The target is a STAS domain-containing protein from Terasakiella.

Target sequence: MILSCLRQGTNVALCIQGNFTFFENPDLSPLAIEIARGGFDRVIMDLKSCHLIDSTGLGLIMQVNALLEENNLRLEIQNAEGQVARMIHVAGFSGLLSDQSAA

Starting binder sequence: SKEKLEEFEEKIRKVNKLLKEKKLSEEDFAKILRTMTEFNFFVLTNIDTVTDEELESMIKIIDEDIEFIEKQPN

In silico complex, binder last:
Amino acid sequence: MILSCLRQGTNVALCIQGNFTFFENPDLSPLAIEIARGGFDRVIMDLKSCHLIDSTGLGLIMQVNALLEENNLRLEIQNAEGQVARMIHVAGFSGLLSDQSAA
Amino acid sequence: SKEKLEEFEEKIRKVNKLLKEKKLSEEDFAKILRTMTEFNFFVLTNIDTVTDEELESMIKIIDEDIEFIEKQPN
Repeated sequence: MILSCLRQGTNVALCIQGNFTFFENPDLSPLAIEIARGGFDRVIMDLKSCHLIDSTGLGLIMQVNALLEENNLRLEIQNAEGQVARMIHVAGFSGLLSDQSAA
Repeated sequence: SKEKLEEFEEKIRKVNKLLKEKKLSEEDFAKILRTMTEFNFFVLTNIDTVTDEELESMIKIIDEDIEFIEKQPN
């Protein structure tokens, strides 16, 4: 898994590349806390390049969103497709999806 | 404890593998996936305070789900 952080004005995007399935990559909690306190209007998780997710990845999404909600932010998930989109829907996280029907 | 946390993580990995390999109804798949997601969320959020009793309680549920999934067709 490769994680990128892209700031665009008052918006920030967390771009996930590869498999969102295990924690061998950096702990996301410190980054999520920093972003939550950074004065951003929108926090986007871009899953365009994410090909696989499991319950471990979904649990991390839930944790990141919980940290953002403590600061009156809501994680927006964009560009999930295929297996990843199905897993997000099945897990009950469809409410975090931004409008994907226009794409 | 470290030992119980490692057991929890191993069991989660086993469920994740079985969910990919076995054919379940949409309802059963969703129920098990949501439970495992909630357990992962709880442990991640409470990593410094989670007790062996809490971990054992979750492991018991995970073991029951493993047994159920293993009986399903590939």

Every structure and effect described here is predicted, and none rests on binding measurements.

## Variant 1

The reference, meaning the best binder so far, begins as the starting design. Its Ala30 grazes target Val90, its Leu33 nestles among Ser55, Leu58, Met87, Val90 and Ala91, and its Arg34 contacts Ala91 and hydrogen-bonds to the Val90 backbone. Does mutating alanine 30 to glutamine, leucine 33 to tyrosine and arginine 34 to tyrosine improve affinity?

Prediction: No, affinity is far poorer. No reliable binding arrangement emerges. Tyrosine may be too bulky and polar for the Leu33 pocket.

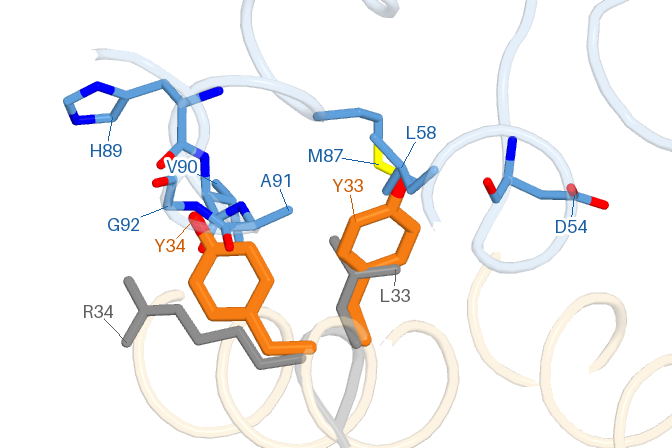
Leucine 33 and arginine 34 to tyrosine, overlaid on the reference pose near target Leu58 and Val90, with old side chains gray, new ones orange and target residues blue. The close-ups each come from a single predicted structure, whose polar contacts are dashed; a bond that most other predictions lack is treated as absent in the text.

## Variant 2

Binder Asn16 hydrogen-bonds to target Asp54 and Ser55, Arg34 bonds to Val90, and Phe41 rests on Met62, Gln63 and Ala66. Keep or cut asparagine 16 to tyrosine, arginine 34 to glutamate and phenylalanine 41 to glutamate?

Prediction: Cut; binding worsens sharply. The binder's placement becomes uncertain, plausibly because hydrogen bonds are disrupted and a charge replaces a nonpolar ring.

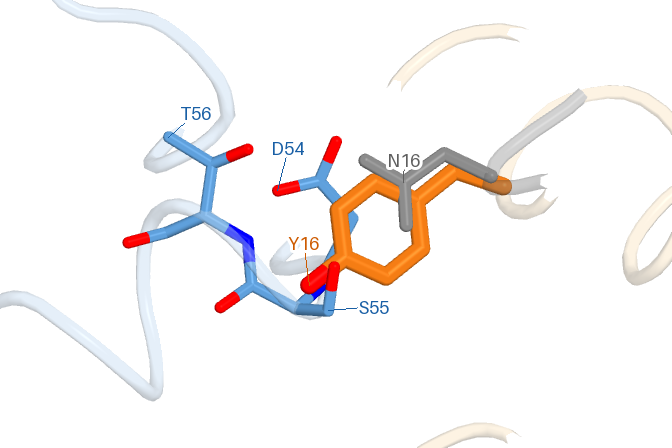
Asparagine 16 to tyrosine, overlaid on the reference pose near target Asp54 and Ser55.

## Variant 3

Neither Lys23, in a binder loop, nor Ile61, in its third helix, consistently touches the target. Do lysine 23 to glutamate and isoleucine 61 to threonine compromise recognition?

Prediction: No, recognition improves, and this variant becomes the reference. Neither new residue makes steady contact, so the contacts leave the gain unexplained.

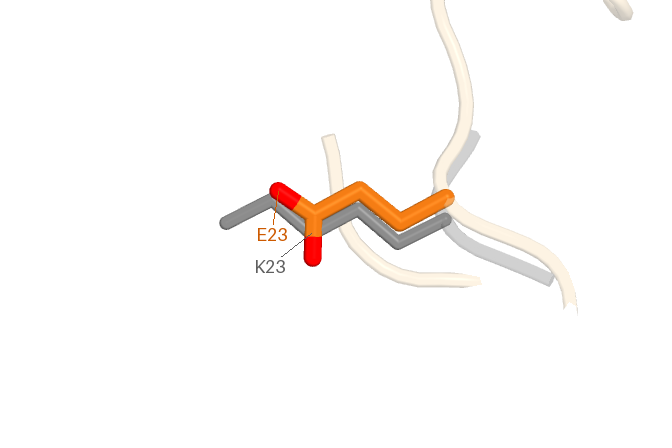
Lysine 23 to glutamate, with no target residue close enough to show.

## Variant 4

Binder Phe29 lies against target Met87 and Val90, while Thr45 brushes Gln63. Is mutating phenylalanine 29 to leucine and threonine 45 to valine harmful or helpful?

Prediction: Very harmful, apparently. Leu29 keeps Val90 but loses Met87, Val45 still brushes Gln63, and binder Arg13 gains contact with target Phe23. Leucine may be too small to replace the ring.

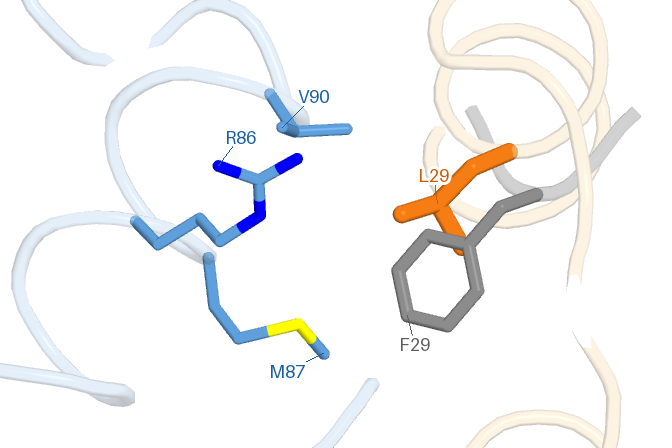
Phenylalanine 29 to leucine, near target Met87 and Val90.

## Variant 5

Binder Arg13 skims target Phe22, and Phe29 covers Met87 and Val90. With arginine 13 to glutamine and phenylalanine 29 to valine, should we expect improvement?

Prediction: No, expect a steep decline. No dependable complex forms. Since Arg13 contributes little contact, shrinking Phe29 is the likelier cause.

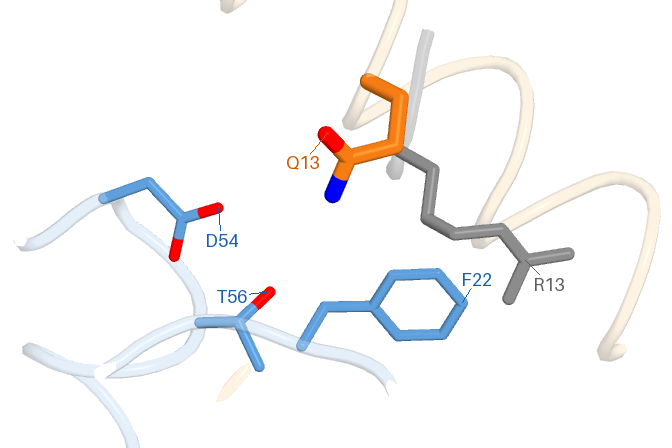
Arginine 13 to glutamine, near target Phe22 and Thr56.

## Variant 6

Binder Arg34 bonds to target Val90, Thr37 meets Leu58 and Phe93, and Phe41 spans Met62, Gln63 and Ala66. How do arginine 34 to asparagine, threonine 37 to asparagine and phenylalanine 41 to tyrosine alter the interaction?

Prediction: It is greatly diminished. The binding mode is unresolved. The added polar groups at 37 and 41 may suit their largely nonpolar surroundings poorly.

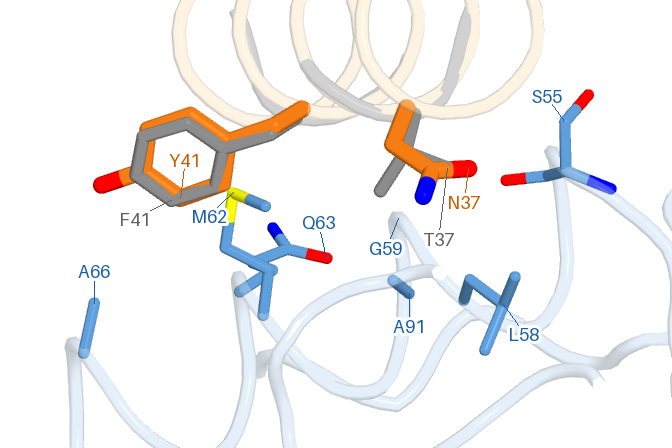
Phenylalanine 41 to tyrosine and threonine 37 to asparagine, near target Leu58 and Met62.

## Variant 7

Binder Ile12 grazes target Ser55 and Thr56, Phe29 contacts Met87 and Val90, and Ala30 just reaches Val90. Do isoleucine 12 to valine, phenylalanine 29 to tyrosine and alanine 30 to glutamine give better affinity than the reference has?

Prediction: No, much poorer affinity. Val12 and Tyr29 retain their partners and Gln30 leans on Val90, but binder Asn16 loses its bond to the Ser55 backbone. That loss, or the tyrosine hydroxyl beside nonpolar residues, could be costly.

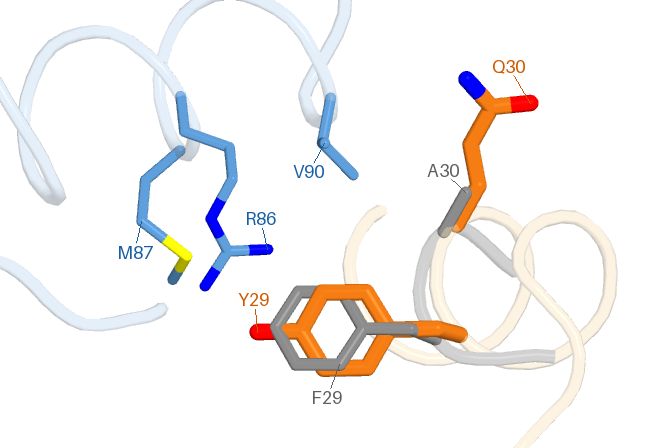
Phenylalanine 29 to tyrosine and alanine 30 to glutamine, near target Met87 and Val90.

## Variant 8

Binder Leu33 fills the pocket by target Leu58, Arg34 bonds to Val90, and Asn40 touches Thr56 and hydrogen-bonds to Ser55's side chain and backbone. What is your call on leucine 33 to glutamate, arginine 34 to lysine and asparagine 40 to threonine: keep, cut or indifferent?

Prediction: Cut; binding is far worse. No trustworthy placement is found. Burying glutamate is probably expensive, and threonine may fall short of Ser55.

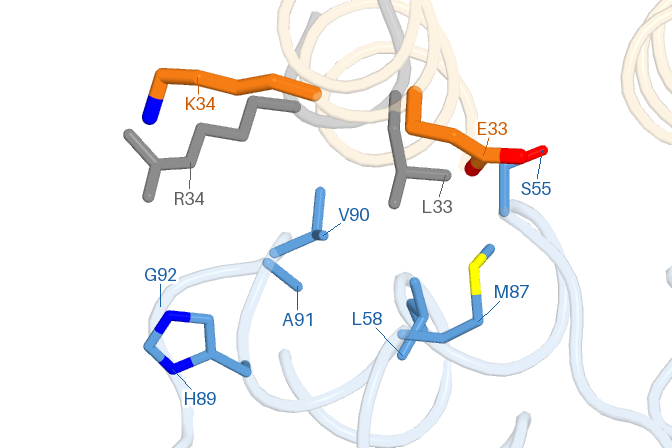
Leucine 33 to glutamate and arginine 34 to lysine, near target Leu58 and Val90.

## Variant 9

Binder Phe29 sits on target Met87 and Val90, Asn40 bonds to Ser55, and Phe41 covers Met62, Gln63 and Ala66. Is recognition compromised by phenylalanine 29 to serine, asparagine 40 to histidine and phenylalanine 41 to leucine?

Prediction: Yes, severely. The partners find no clear fit. Removing both phenyl rings likely sacrifices too much nonpolar contact, and histidine may not reproduce asparagine's bonds.

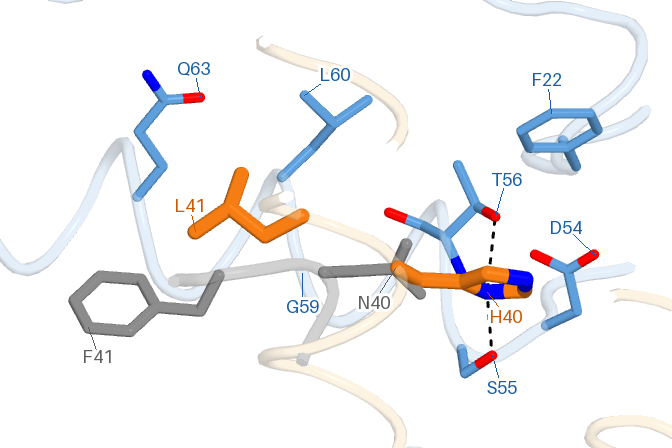
Asparagine 40 to histidine and phenylalanine 41 to leucine, near target Ser55 and Gln63.

## Variant 10

Binder Ile12 skims target Ser55 and Thr56, Lys20 brushes Leu52, and Leu33 nestles by Leu58 and Met87. Do isoleucine 12 to glutamate, lysine 20 to methionine and leucine 33 to lysine harm or help?

Prediction: They apparently do great harm. The complex is poorly defined, perhaps because lysine brings a charge into a greasy pocket.

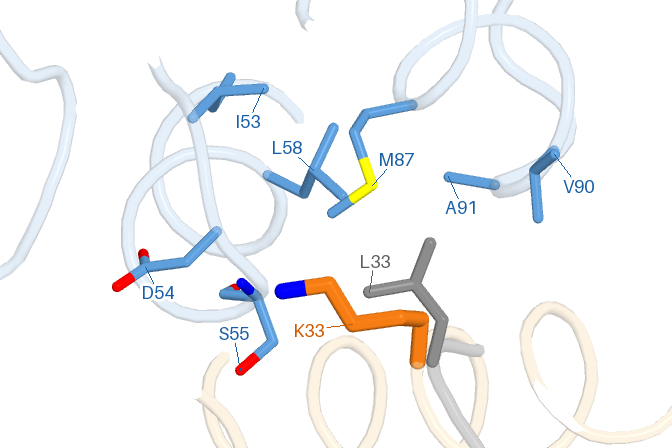
Leucine 33 to lysine, overlaid on the reference pose near target Leu58 and Met87.

## Variant 11

Binder Lys20 grazes target Leu52, Phe29 meets Met87 and Val90, and Arg34 engages Val90 and Ala91. Should lysine 20 to tyrosine, phenylalanine 29 to tyrosine and arginine 34 to valine improve the binder?

Prediction: No, expect a large decline. Tyr20 makes no lasting contact, Tyr29 keeps both partners, and Val34 touches only Ala91. Valine's side chain cannot hydrogen-bond to the Val90 backbone, which may explain part of the drop.

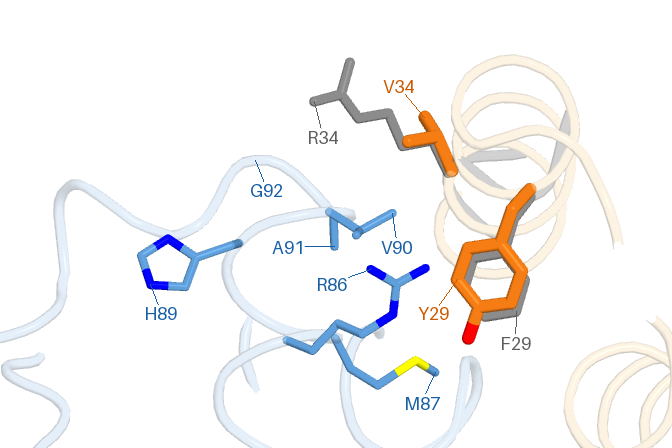
Phenylalanine 29 to tyrosine and arginine 34 to valine, near target Val90 and Ala91.

## Variant 12

Binder Phe29, Leu33 and Arg34 together surround target Val90. What do phenylalanine 29 to leucine, leucine 33 to glutamine and arginine 34 to phenylalanine do to the interaction?

Prediction: It is strongly diminished. No convincing arrangement appears. A smaller side chain, a buried amide and a missing hydrogen-bond donor may all weaken the same patch.

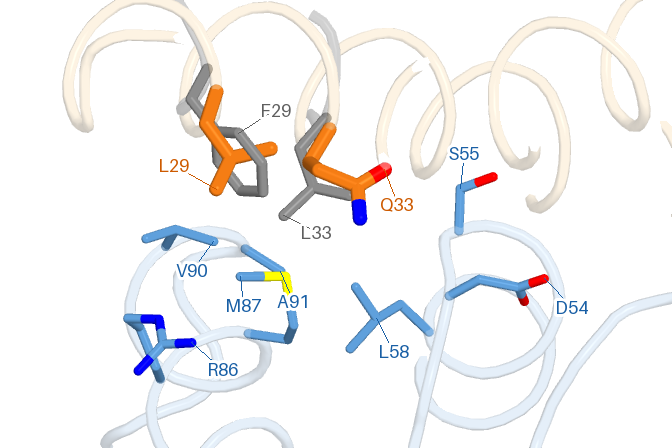
Leucine 33 to glutamine and phenylalanine 29 to leucine, near target Met87 and Val90.

## Variant 13

Binder Lys20 lightly touches target Leu52, while Phe41 spans Met62, Gln63 and Ala66. Do lysine 20 to asparagine and phenylalanine 41 to leucine raise affinity?

Prediction: No, affinity is far lower. Asn20 has no steady partner, Leu41 loses Ala66, and binder Asn16 loses its bond to the Ser55 backbone. This surface may need the ring's full reach.

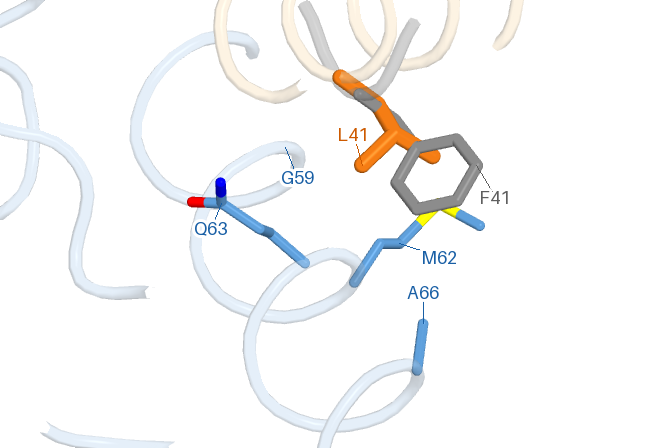
Phenylalanine 41 to leucine, near target Met62, Gln63 and Ala66.

## Variant 14

Binder Glu9 rests on target Phe22, while Leu44 contacts Leu60 and bonds through its backbone to Gln63. Would you keep or cut glutamate 9 to aspartate and leucine 44 to histidine?

Prediction: Cut; binding worsens greatly. Asp9 loses contact, and His44 trades both partners for a hydrogen bond to target Asn25. That bond probably cannot repay the lost nonpolar packing.

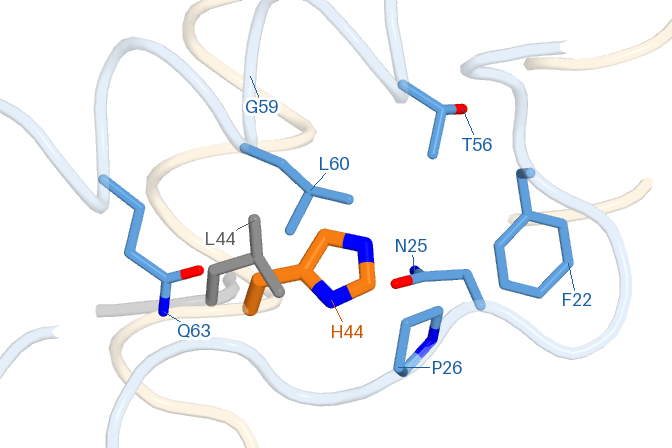
Leucine 44 to histidine, near target Asn25, Leu60 and Gln63.

## Variant 15

Binder Lys20 skims target Leu52, and Leu33 contacts Ser55, Leu58, Met87, Val90 and Ala91. Do lysine 20 to tyrosine and leucine 33 to glutamate compromise recognition?

Prediction: Yes, badly. Tyr20 settles on Leu52 and hydrogen-bonds to target Gln83, but Glu33 loses Ala91 and binder Asn16 loses its bond to the Ser55 backbone. Burying a charge likely outweighs the new contacts.

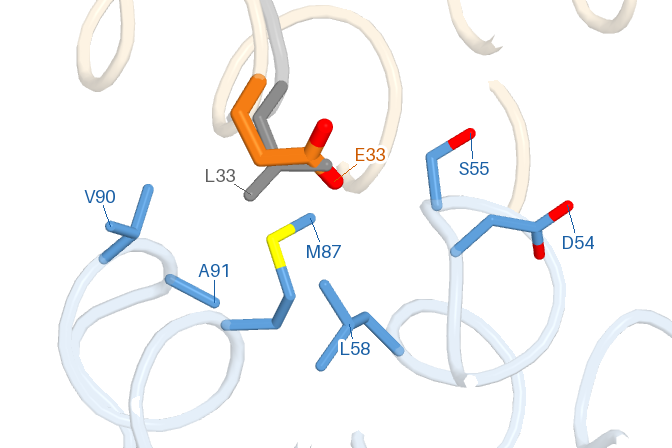
Leucine 33 to glutamate, near target Leu58, Met87 and Ala91.

## Variant 16

Binder Phe29 and Leu33 share target Met87 and Val90, while Leu44 meets Leu60 and Gln63. Are phenylalanine 29 to tryptophan, leucine 33 to methionine and leucine 44 to serine harmful or helpful?

Prediction: Very harmful, apparently. The binder's position is uncertain. Shape may matter even among nonpolar residues, though serine's inability to cover Leu60 could also be responsible.

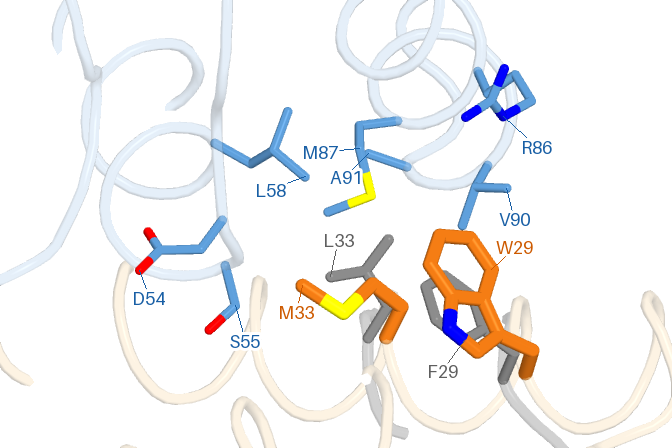
Leucine 33 to methionine and phenylalanine 29 to tryptophan, near target Met87 and Val90.

## Variant 17

Binder Asn16 bonds to target Asp54 and Ser55, Lys20 grazes Leu52, and Thr37 touches Leu58 and Phe93. If we introduce asparagine 16 to aspartate, lysine 20 to arginine and threonine 37 to valine, should the binder improve?

Prediction: Yes, improvement is expected, and this variant becomes the reference. Asp16 keeps both bonds to Ser55 but places a like charge beside Asp54. Arg20 brushes Leu52 and Asp54, possibly easing that repulsion. Val37 adds contact with Ser55, and swapping a hydroxyl for a methyl plausibly suits Leu58 and Phe93. Binder Glu9 and Leu44 also gain target Phe23 and Phe22, respectively. No single mutation can be credited.

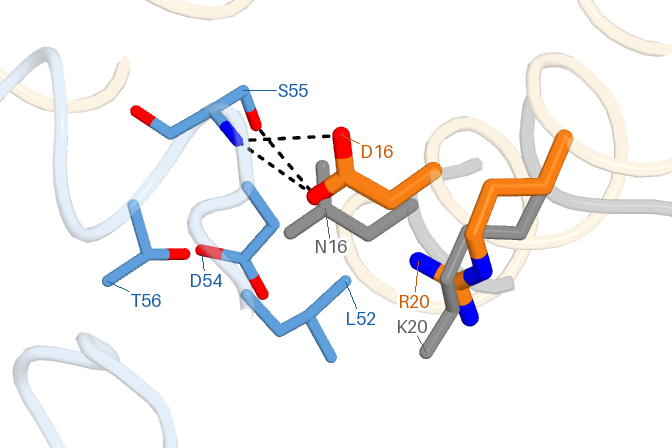
Asparagine 16 to aspartate and lysine 20 to arginine, near target Leu52, Asp54 and Ser55.

## Variant 18

Binder Arg13 now lacks steady contact, while Leu44 touches target Phe22 and Leu60 and bonds through its backbone to Gln63. How do arginine 13 to alanine and leucine 44 to phenylalanine alter the interaction?

Prediction: It is essentially unaltered, so the reference stays. Ala13 has no steady partner. Phe44 keeps Leu60 but exchanges Phe22 and Gln63 for Thr56 and Gly59, and binder Asn40 loses Thr56. Gains and losses seem to cancel.

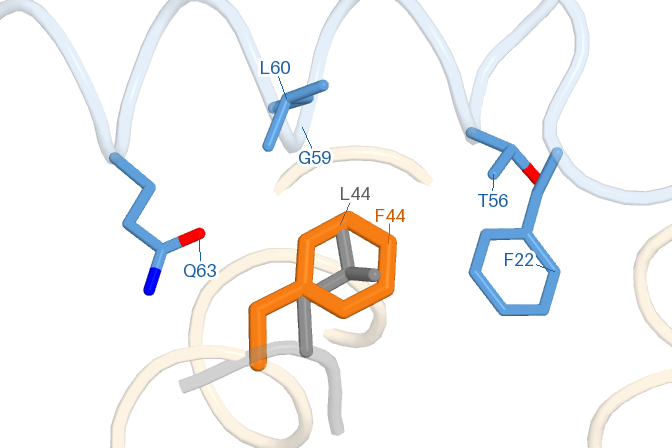
Leucine 44 to phenylalanine, near target Thr56, Gly59 and Leu60.

## What the predictions favor

The best design is variant 17, carrying Glu23, Thr61, Asp16, Arg20 and Val37. It is predicted to bind far better than the starting design, with a confidently modelled interface.

Final binder sequence: SKEKLEEFEEKIRKVDKLLREKELSEEDFAKILRTMVEFNFFVLTNIDTVTDEELESMIKTIDEDIEFIEKQPN

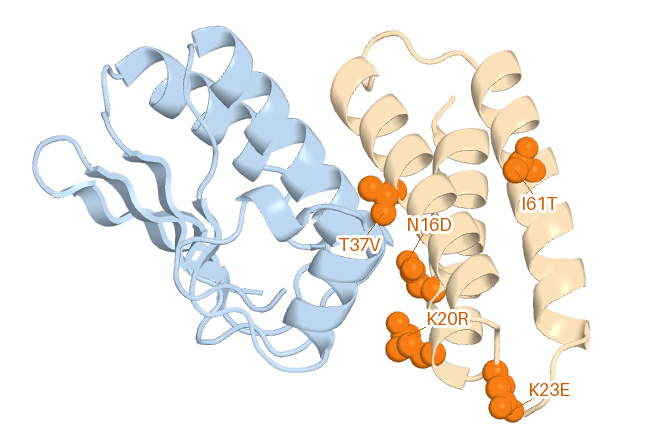
The final complex, with the target pale blue, the binder pale orange and mutated side chains as orange spheres.

Because mutations come in groups, preferences at single positions are inferences. The predictions favor a closely fitted nonpolar face on the binder's second helix: Phe29 over target Met87 and Val90, Leu33 in the pocket by Leu58, Val37 against Leu58 and Phe93, and Phe41 across Met62, Gln63 and Ala66. Position 44 accepts leucine or phenylalanine against Leu60.

They also favor hydrogen bonds around that face, from binder Asp16 and Asn40 to target Ser55, and from Arg34 to the Val90 backbone. Asp16 succeeds alongside Arg20, so they are best kept together.

Avoid charged or polar residues at binder positions 33 and 44, and smaller or more polar replacements for Phe29 and Phe41. Every variant altering 29, 33, 34, 40 or 41 is predicted to bind far worse, even with similar side chains.